Client: The target is a YhcH/YjgK/YiaL family protein from Eubacteriales: MLTTSLNLAPKYDYLAEKFQKAYAFLRRDDLAQLETGSHPIDGEDVVANVQRYTTMPKEQARFESHDRFFDIQFMVEGEELFGYVPRDLVSSEPYDAQNDMTFHAEPENPLAASYILLKKGDLAIVPPEDAHKPRCAAGEPKPVVKIVVKVRV

The starting nanobody, numbered sequentially along its chain, is: QVQLQESGGGLVQAGGSLRLSCAASGTDFDYSSFGWYRQAPGKERELVAGINYNFDTEYADSVKGRFTISRDNAKNTVYLQMNSLKPEDTAVYYCAVRSRGPFGSSGGKVYWGQGTQVTVSS

Co-folded model of the target and the binder:
């Protein structure tokens, strides 16, 4: 989830073109028919990952972060609870450079994490500085179709 | 017990297509990363394609644009769609999984399937 101070906001200005390419892709009328997996938008710099999974109880889902990409997490079908916490507030497992992946512990203070319901048409933008927790059921576990557009920092 | 069962191999003419499947059990599929590897006679086993639990993919240079890895978490199955096959693609293809354990565990152990033969005739 993108939140920032005014002093840090210009850090993201250089991404405007890449984000426009991501948003153009997400306006397509055929998103629900796309095959699961990677769909390049601009080489390796902007890549859509089409995901299909069943949500799980939020206690079973994990916080994660990415060092080299922003996530634009867009709900095509279904819904999930989407957790957020600044990554410097949680302990980290070792970085997996091959997959650009770090898992994080739950925060000691439960109020440090925020959860938002993402429904069809909603999105979250997650910078490398934030840990996010997708896949959480908003009730019973249910299927979702989600597109995560990876935008290189 | 982690088990990986490959299927979909066989004999195909050059230029043809095959779709490999890997059914996984005994692992936390939703948080596991998978790979397809291949081993031709007299060569070392090499990564062909990988997909992590966030659906990020990677490919060997020799298969980029021809092969597509995907996963269906609802069916606990990973796929390799192989198009425009060449005789050089002839090998035994293996599915592999790496699970990430609970927070604080060491890196995940890699488990292998038994392999499925792919033979591409000229």
């Amino acid at each position: 989830m993108l939140t920032t101070s005014l002093n840090l906001a210009p850090k993201y200005d250089y991404l405007a073109e890449k984000f426009q390419k991501a948003y153009a892709f997400l306006r397509r009328d055929d998103l629900a028919q796309l095959e699961t997996g990677s769909h390049p938008i601009d080489g390796e710099d902007v890549v859509a990952n089409v995901q299909r999974y069943t949500t799980m109880p939020k206690e079973q889902a994990r916080f994660e972060s990415h060092d080299r990409f922003f996530d634009i997490q867009f709900m095509v079908e279904g819904e999930e609870l989407f957790g957020y916490v600044p990554r410097d507030l949680v302990s980290s497992e070792p970085y997996d450079a091959q997959n650009d992946m770090t898992f994080h512990a739950e925060p000691e203070n439960p109020l440090a994490a925020s959860y938002i319901l993402l429904k069809k048409g909603d999105l979250a933008i997650v910078p490398p500085e934030d840990a996010h927790k997708p896949r959480c059921a908003a009730g019973e576990p249910k299927p979702v179709v989600k597109i995560v557009v990876k935008v290189r920092v | 017990q982690v088990q990986l069962q490959e299927s979909g191999g066989g004999l195909v003419q050059a230029g043809g297509s095959l779709r490999l499947s890997c059914a996984a059990s005994g692992t936390d599929f939703d948080y596991s990363s998978f790979g397809w590897y291949r081993q031709a006679p007299g060569k070392e086993r090499e990564l062909v394609a990988g997909i992590n639990y966030n659906f990020d993919t990677e490919y060997a240079d020799s298969v980029k644009g021809r092969f597509t890895i995907s996963r269906d978490n609802a069916k606990n199955t990973v796929y390799l769609q192989m198009n425009s096959l060449k005789p050089e693609d002839t090998a035994v293809y293996y599915c592999a999984v790496r699970s990430r354990g609970p927070f604080g565990s060491s890196g995940g152990k890699v488990y292998w399937g038994q392999g499925t033969q792919v033979t591409v005739s000229s």

Consultant: The structures and outcomes discussed here are computed by a structural model: likely, but unverified by measurement.

Client: The first trial is D30W, in the binder's CDR1. What happens?

Consultant: D30 rests against the target's M56. The swap ranks worse, and the model finds no reliable pose. Tryptophan may be too bulky here, even beside a greasy methionine.

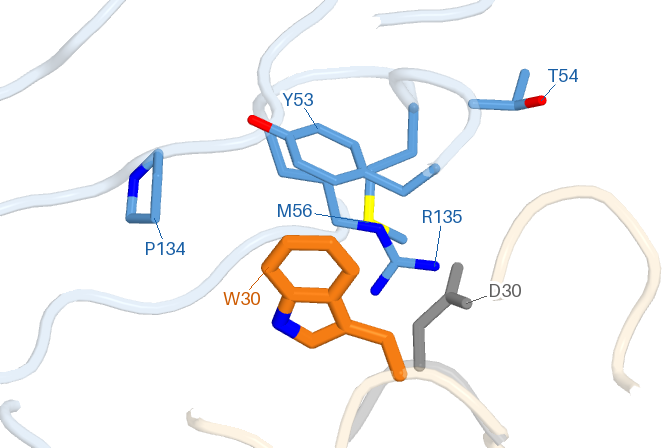
D30W near the target's Y53, M56 and R135, with the old side chain gray, the new one orange and target residues blue. The close-ups each come from a single predicted structure, whose polar contacts are dashed; the text goes by what most predictions agree on, which may be fewer bonds.

Client: What about F55N, in CDR2?

Consultant: F55 lies against the target's T36 and Q51. With asparagine the design is a poorer predicted binder, and its placement is uncertain. A small amide probably cannot replace the ring's broad packing surface.

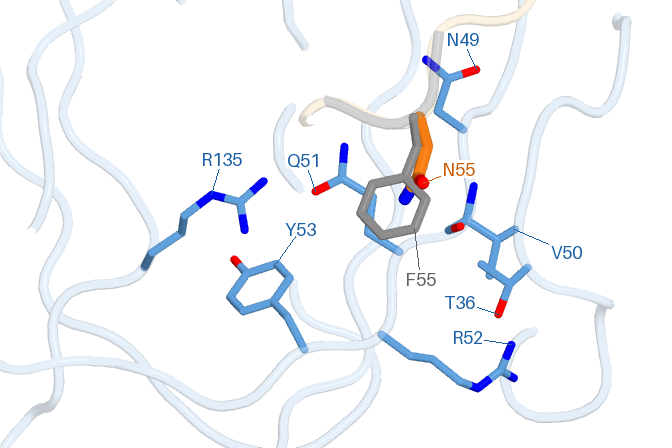
F55N laid onto the earlier pose, near the target's T36 and Q51.

Client: And F55Q, replacing that same ring against T36 and Q51?

Consultant: It also ranks worse, with no dependable pose. Extra reach apparently does not make an amide a substitute for the ring.

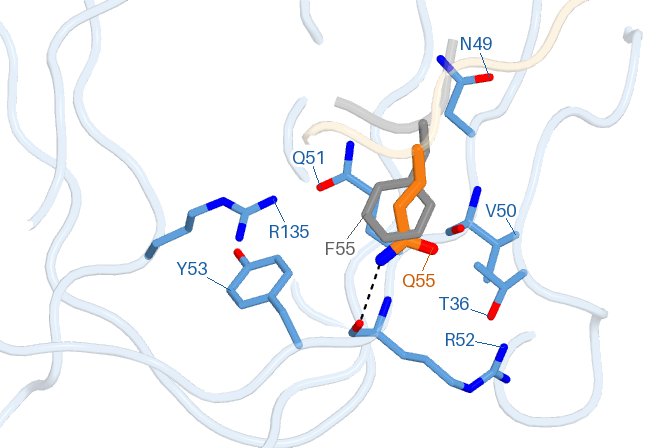
F55Q near the target's T36, Q51 and R52.

Client: How does Y31W fare in CDR1?

Consultant: Y31 touches the target's M56, A61, R62 and F103, and hydrogen bonds to the R62 backbone. Tryptophan is predicted to bind worse, and no convincing pose emerges. It is aromatic but larger and lacks the hydroxyl, so it may fit this niche poorly.

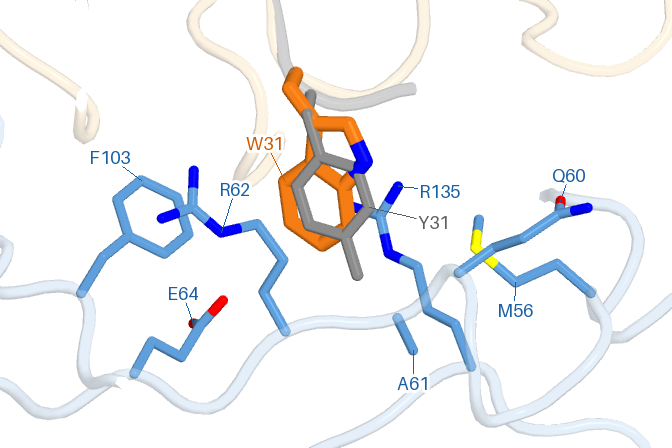
Y31W among the target's M56, A61, R62 and F103.

Client: Suppose F55K puts lysine where the ring meets T36 and Q51.

Consultant: The result is a poorer predicted binder that the model cannot place reliably. A flexible, charged chain seems ill suited to this packing role.

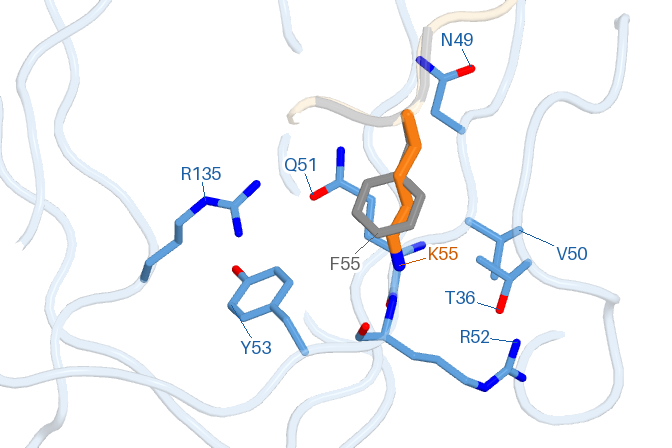
F55K laid onto the earlier pose, near the target's T36, Q51 and R135.

Client: What does Y31M do?

Consultant: It replaces the tyrosine that nestles among the target's M56, A61, R62 and F103. The design ranks worse, without a trustworthy pose. Methionine is hydrophobic but has neither ring nor hydroxyl, and either loss could matter.

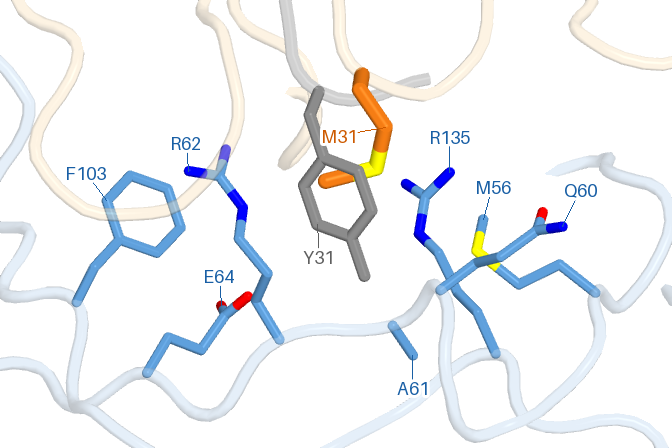
Y31M among the target's M56, A61, R62 and F103.

Client: How about N54D, in CDR2?

Consultant: N54 hydrogen bonds to the target's E64 and, through its backbone, to Q51. The modelled interface improves, and this becomes the working design. D54 forms a salt bridge with the target's K150, and its backbone bonds to both N49 and Q51. The binder's D56 switches its hydrogen bond from the target's N49 to S38, while the binder's T57 gains one to the S38 backbone. The salt bridge and these bonds plausibly outweigh having a negative charge near E64.

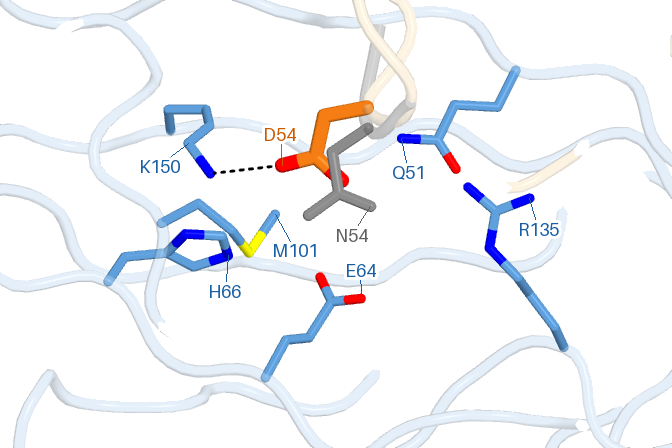
N54D near the target's Q51, E64 and K150.

Client: With D54 in place, what about N52T?

Consultant: The binder's N52 both touches and hydrogen bonds to the target's N99. Threonine ranks worse than the working design. It only grazes N99, probably because it is too short, and a new hydrogen bond from the binder's Y53 to the target's E64 does not compensate.

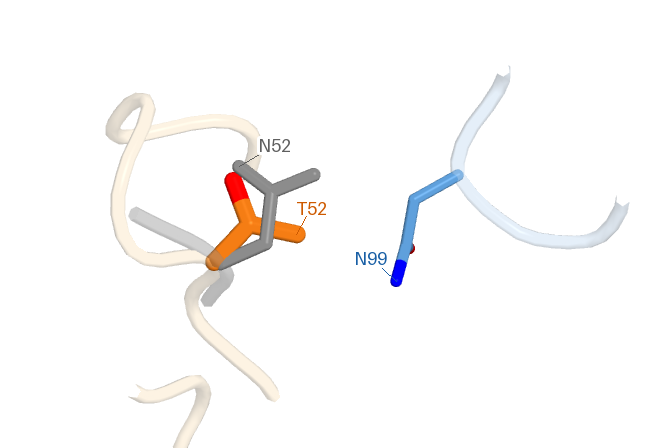
N52T beside the target's N99.

Client: What happens with F55R?

Consultant: Arginine takes over from the ring lying on the target's T36 and Q51. It is predicted to bind far worse, with no settled pose. Like lysine, it puts a flexible, positive side chain where a ring seems to be needed.

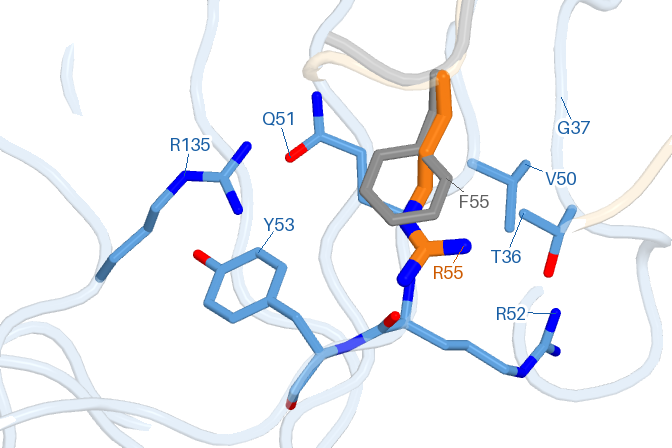
F55R laid onto the earlier pose, near the target's T36, Q51 and R135.

Client: And F55Y?

Consultant: This adds a hydroxyl to the ring contacting T36 and Q51. The design is a far better predicted binder, so Y55 joins D54 in the working design. It keeps both contacts, also packs against the target's Y53, and hydrogen bonds to the target's R52 backbone. The hydroxyl probably anchors a ring that already fits.

Elsewhere, the binder's D30 gains a salt bridge to the target's R135, and its framework residue N73 meets the target's Y53 and bonds to the T54 backbone. The binder's Y31 and N52 lose their packing on M56 and N99, respectively.

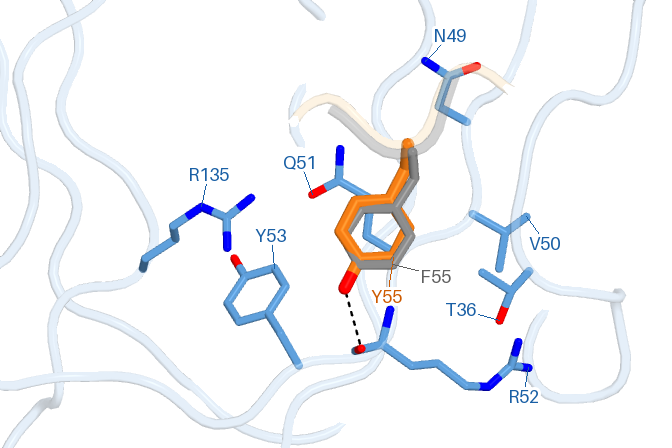
F55Y near the target's T36, Q51, R52 and Y53.

Client: What about S105I, in CDR3?

Consultant: S105 has no lasting contact with the target. The swap ranks about the same, so serine stays. Isoleucine merely brushes the target's E93 and D96, acidic residues that likely offer a hydrophobic side chain little.

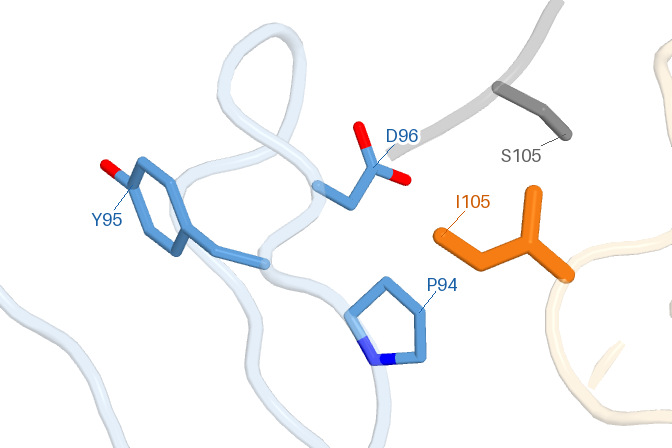
S105I near the target's P94, Y95 and D96, with the old binder laid onto the new pose.

Client: How does Y31G turn out?

Consultant: In the working design, Y31 lies against the target's R62 and F103 and bonds to the R62 backbone. The modelled interface deteriorates sharply, leaving no reliable pose. Glycine removes the whole side chain, presumably leaving a gap, and may loosen the loop.

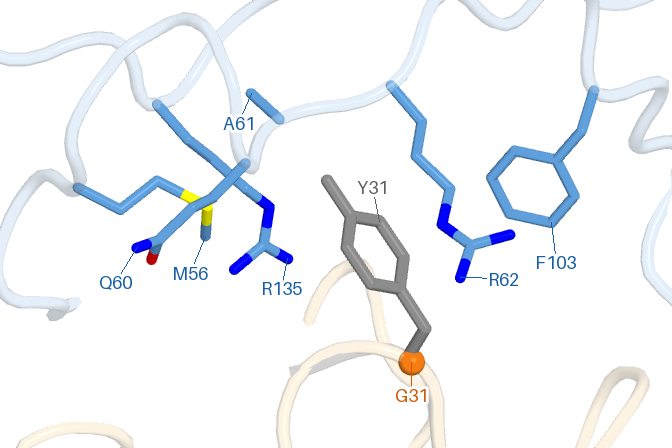
Y31G laid onto the earlier pose, near the target's R62 and F103.

Client: And P102R, in CDR3?

Consultant: P102 makes no consistent contact with the target. Arginine ranks better and is carried into the working design. It makes no consistent contact either, so the contacts do not explain the gain.

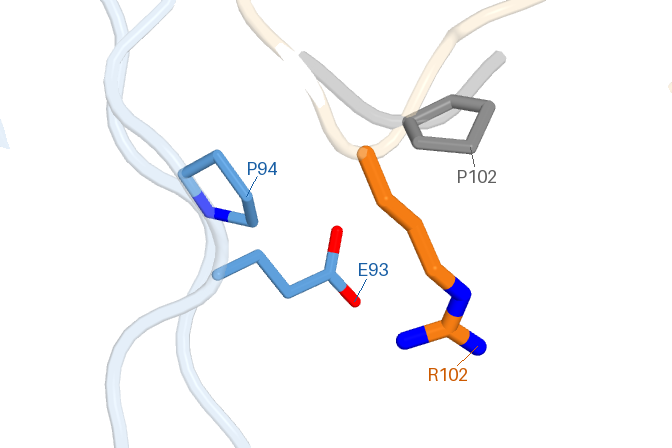
P102R with the target's E93 and P94.

Client: What does Y31I do?

Consultant: Y31 now touches the target's M56, R62 and F103, still bonding to the R62 backbone. Isoleucine makes a far poorer predicted binder, with no dependable placement. Taken with tryptophan, methionine and glycine, this suggests the site needs tyrosine's particular combination of shape and hydrogen bonding.

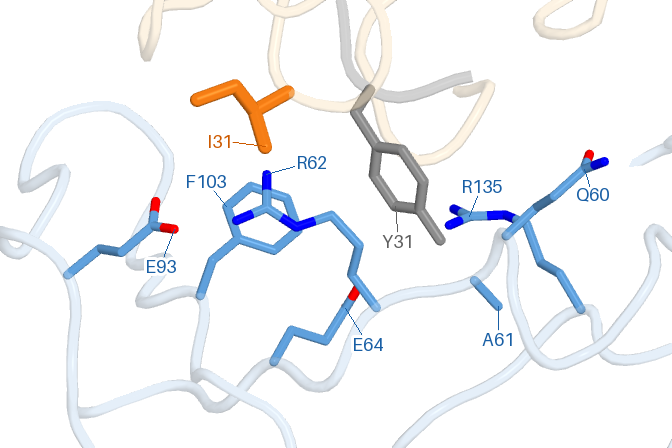
Y31I near the target's A61, R62 and F103.

Client: What about Y55W?

Consultant: Y55 packs against the target's T36, Q51 and Y53 and bonds to its R52 backbone. Tryptophan ranks far worse. It keeps those packing partners and adds the target's R135, but the R52 bond disappears. The binder's D30 gains a backbone bond to R135, while its N73 loses hold of the target's Y53 and T54. The larger ring probably shifts the fit while sacrificing the hydroxyl's anchor.

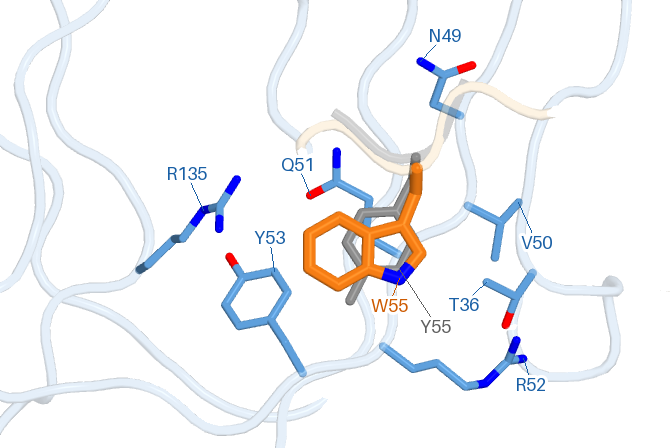
Y55W near the target's T36, Q51, R52, Y53 and R135.

Client: Which design is best overall?

Consultant: The one carrying N54D, F55Y and P102R. It is predicted to bind far better than the starting nanobody, and its modelled interface is confident.

Its sequence is: QVQLQESGGGLVQAGGSLRLSCAASGTDFDYSSFGWYRQAPGKERELVAGINYDYDTEYADSVKGRFTISRDNAKNTVYLQMNSLKPEDTAVYYCAVRSRGRFGSSGGKVYWGQGTQVTVSS

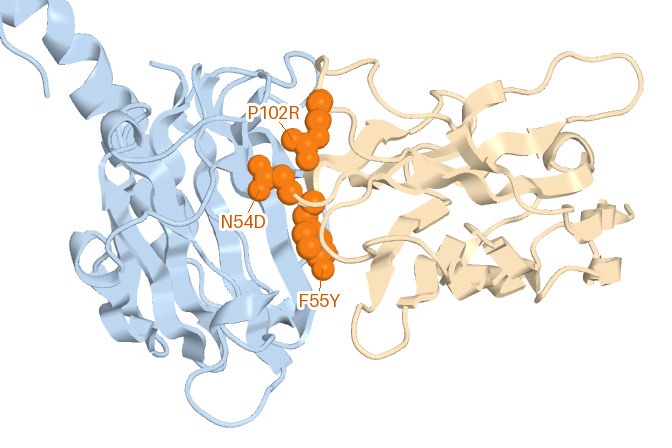
The final complex, with the target pale blue, the binder pale orange and the side chains changed by N54D, F55Y and P102R as orange spheres.

Client: So what does this target want from a binder?

Consultant: The predictions favor an interface carried by CDR2 and Y31 of CDR1. They favor tyrosine at binder positions 31 and 55, each packing its ring and bonding to the target's backbone, at R62 and R52 respectively. Position 54 does better with aspartate, which pairs with the target's K150, and position 52 with asparagine, which reaches N99. Arginine is preferred to proline at 102, for unclear reasons.

Supporting contacts, untested by swaps, come from the binder's Y53 against the target's M101 and F103, its D56 and T57 at S38, and its framework T68 and N73 at E35 and T54, respectively.

The predictions discourage tryptophan at 30, 31 or 55, amides or positive charges at 55, aliphatic side chains or glycine at 31, and threonine at 52. On this target, they favor a well-sized ring with a hydrogen bond over added bulk.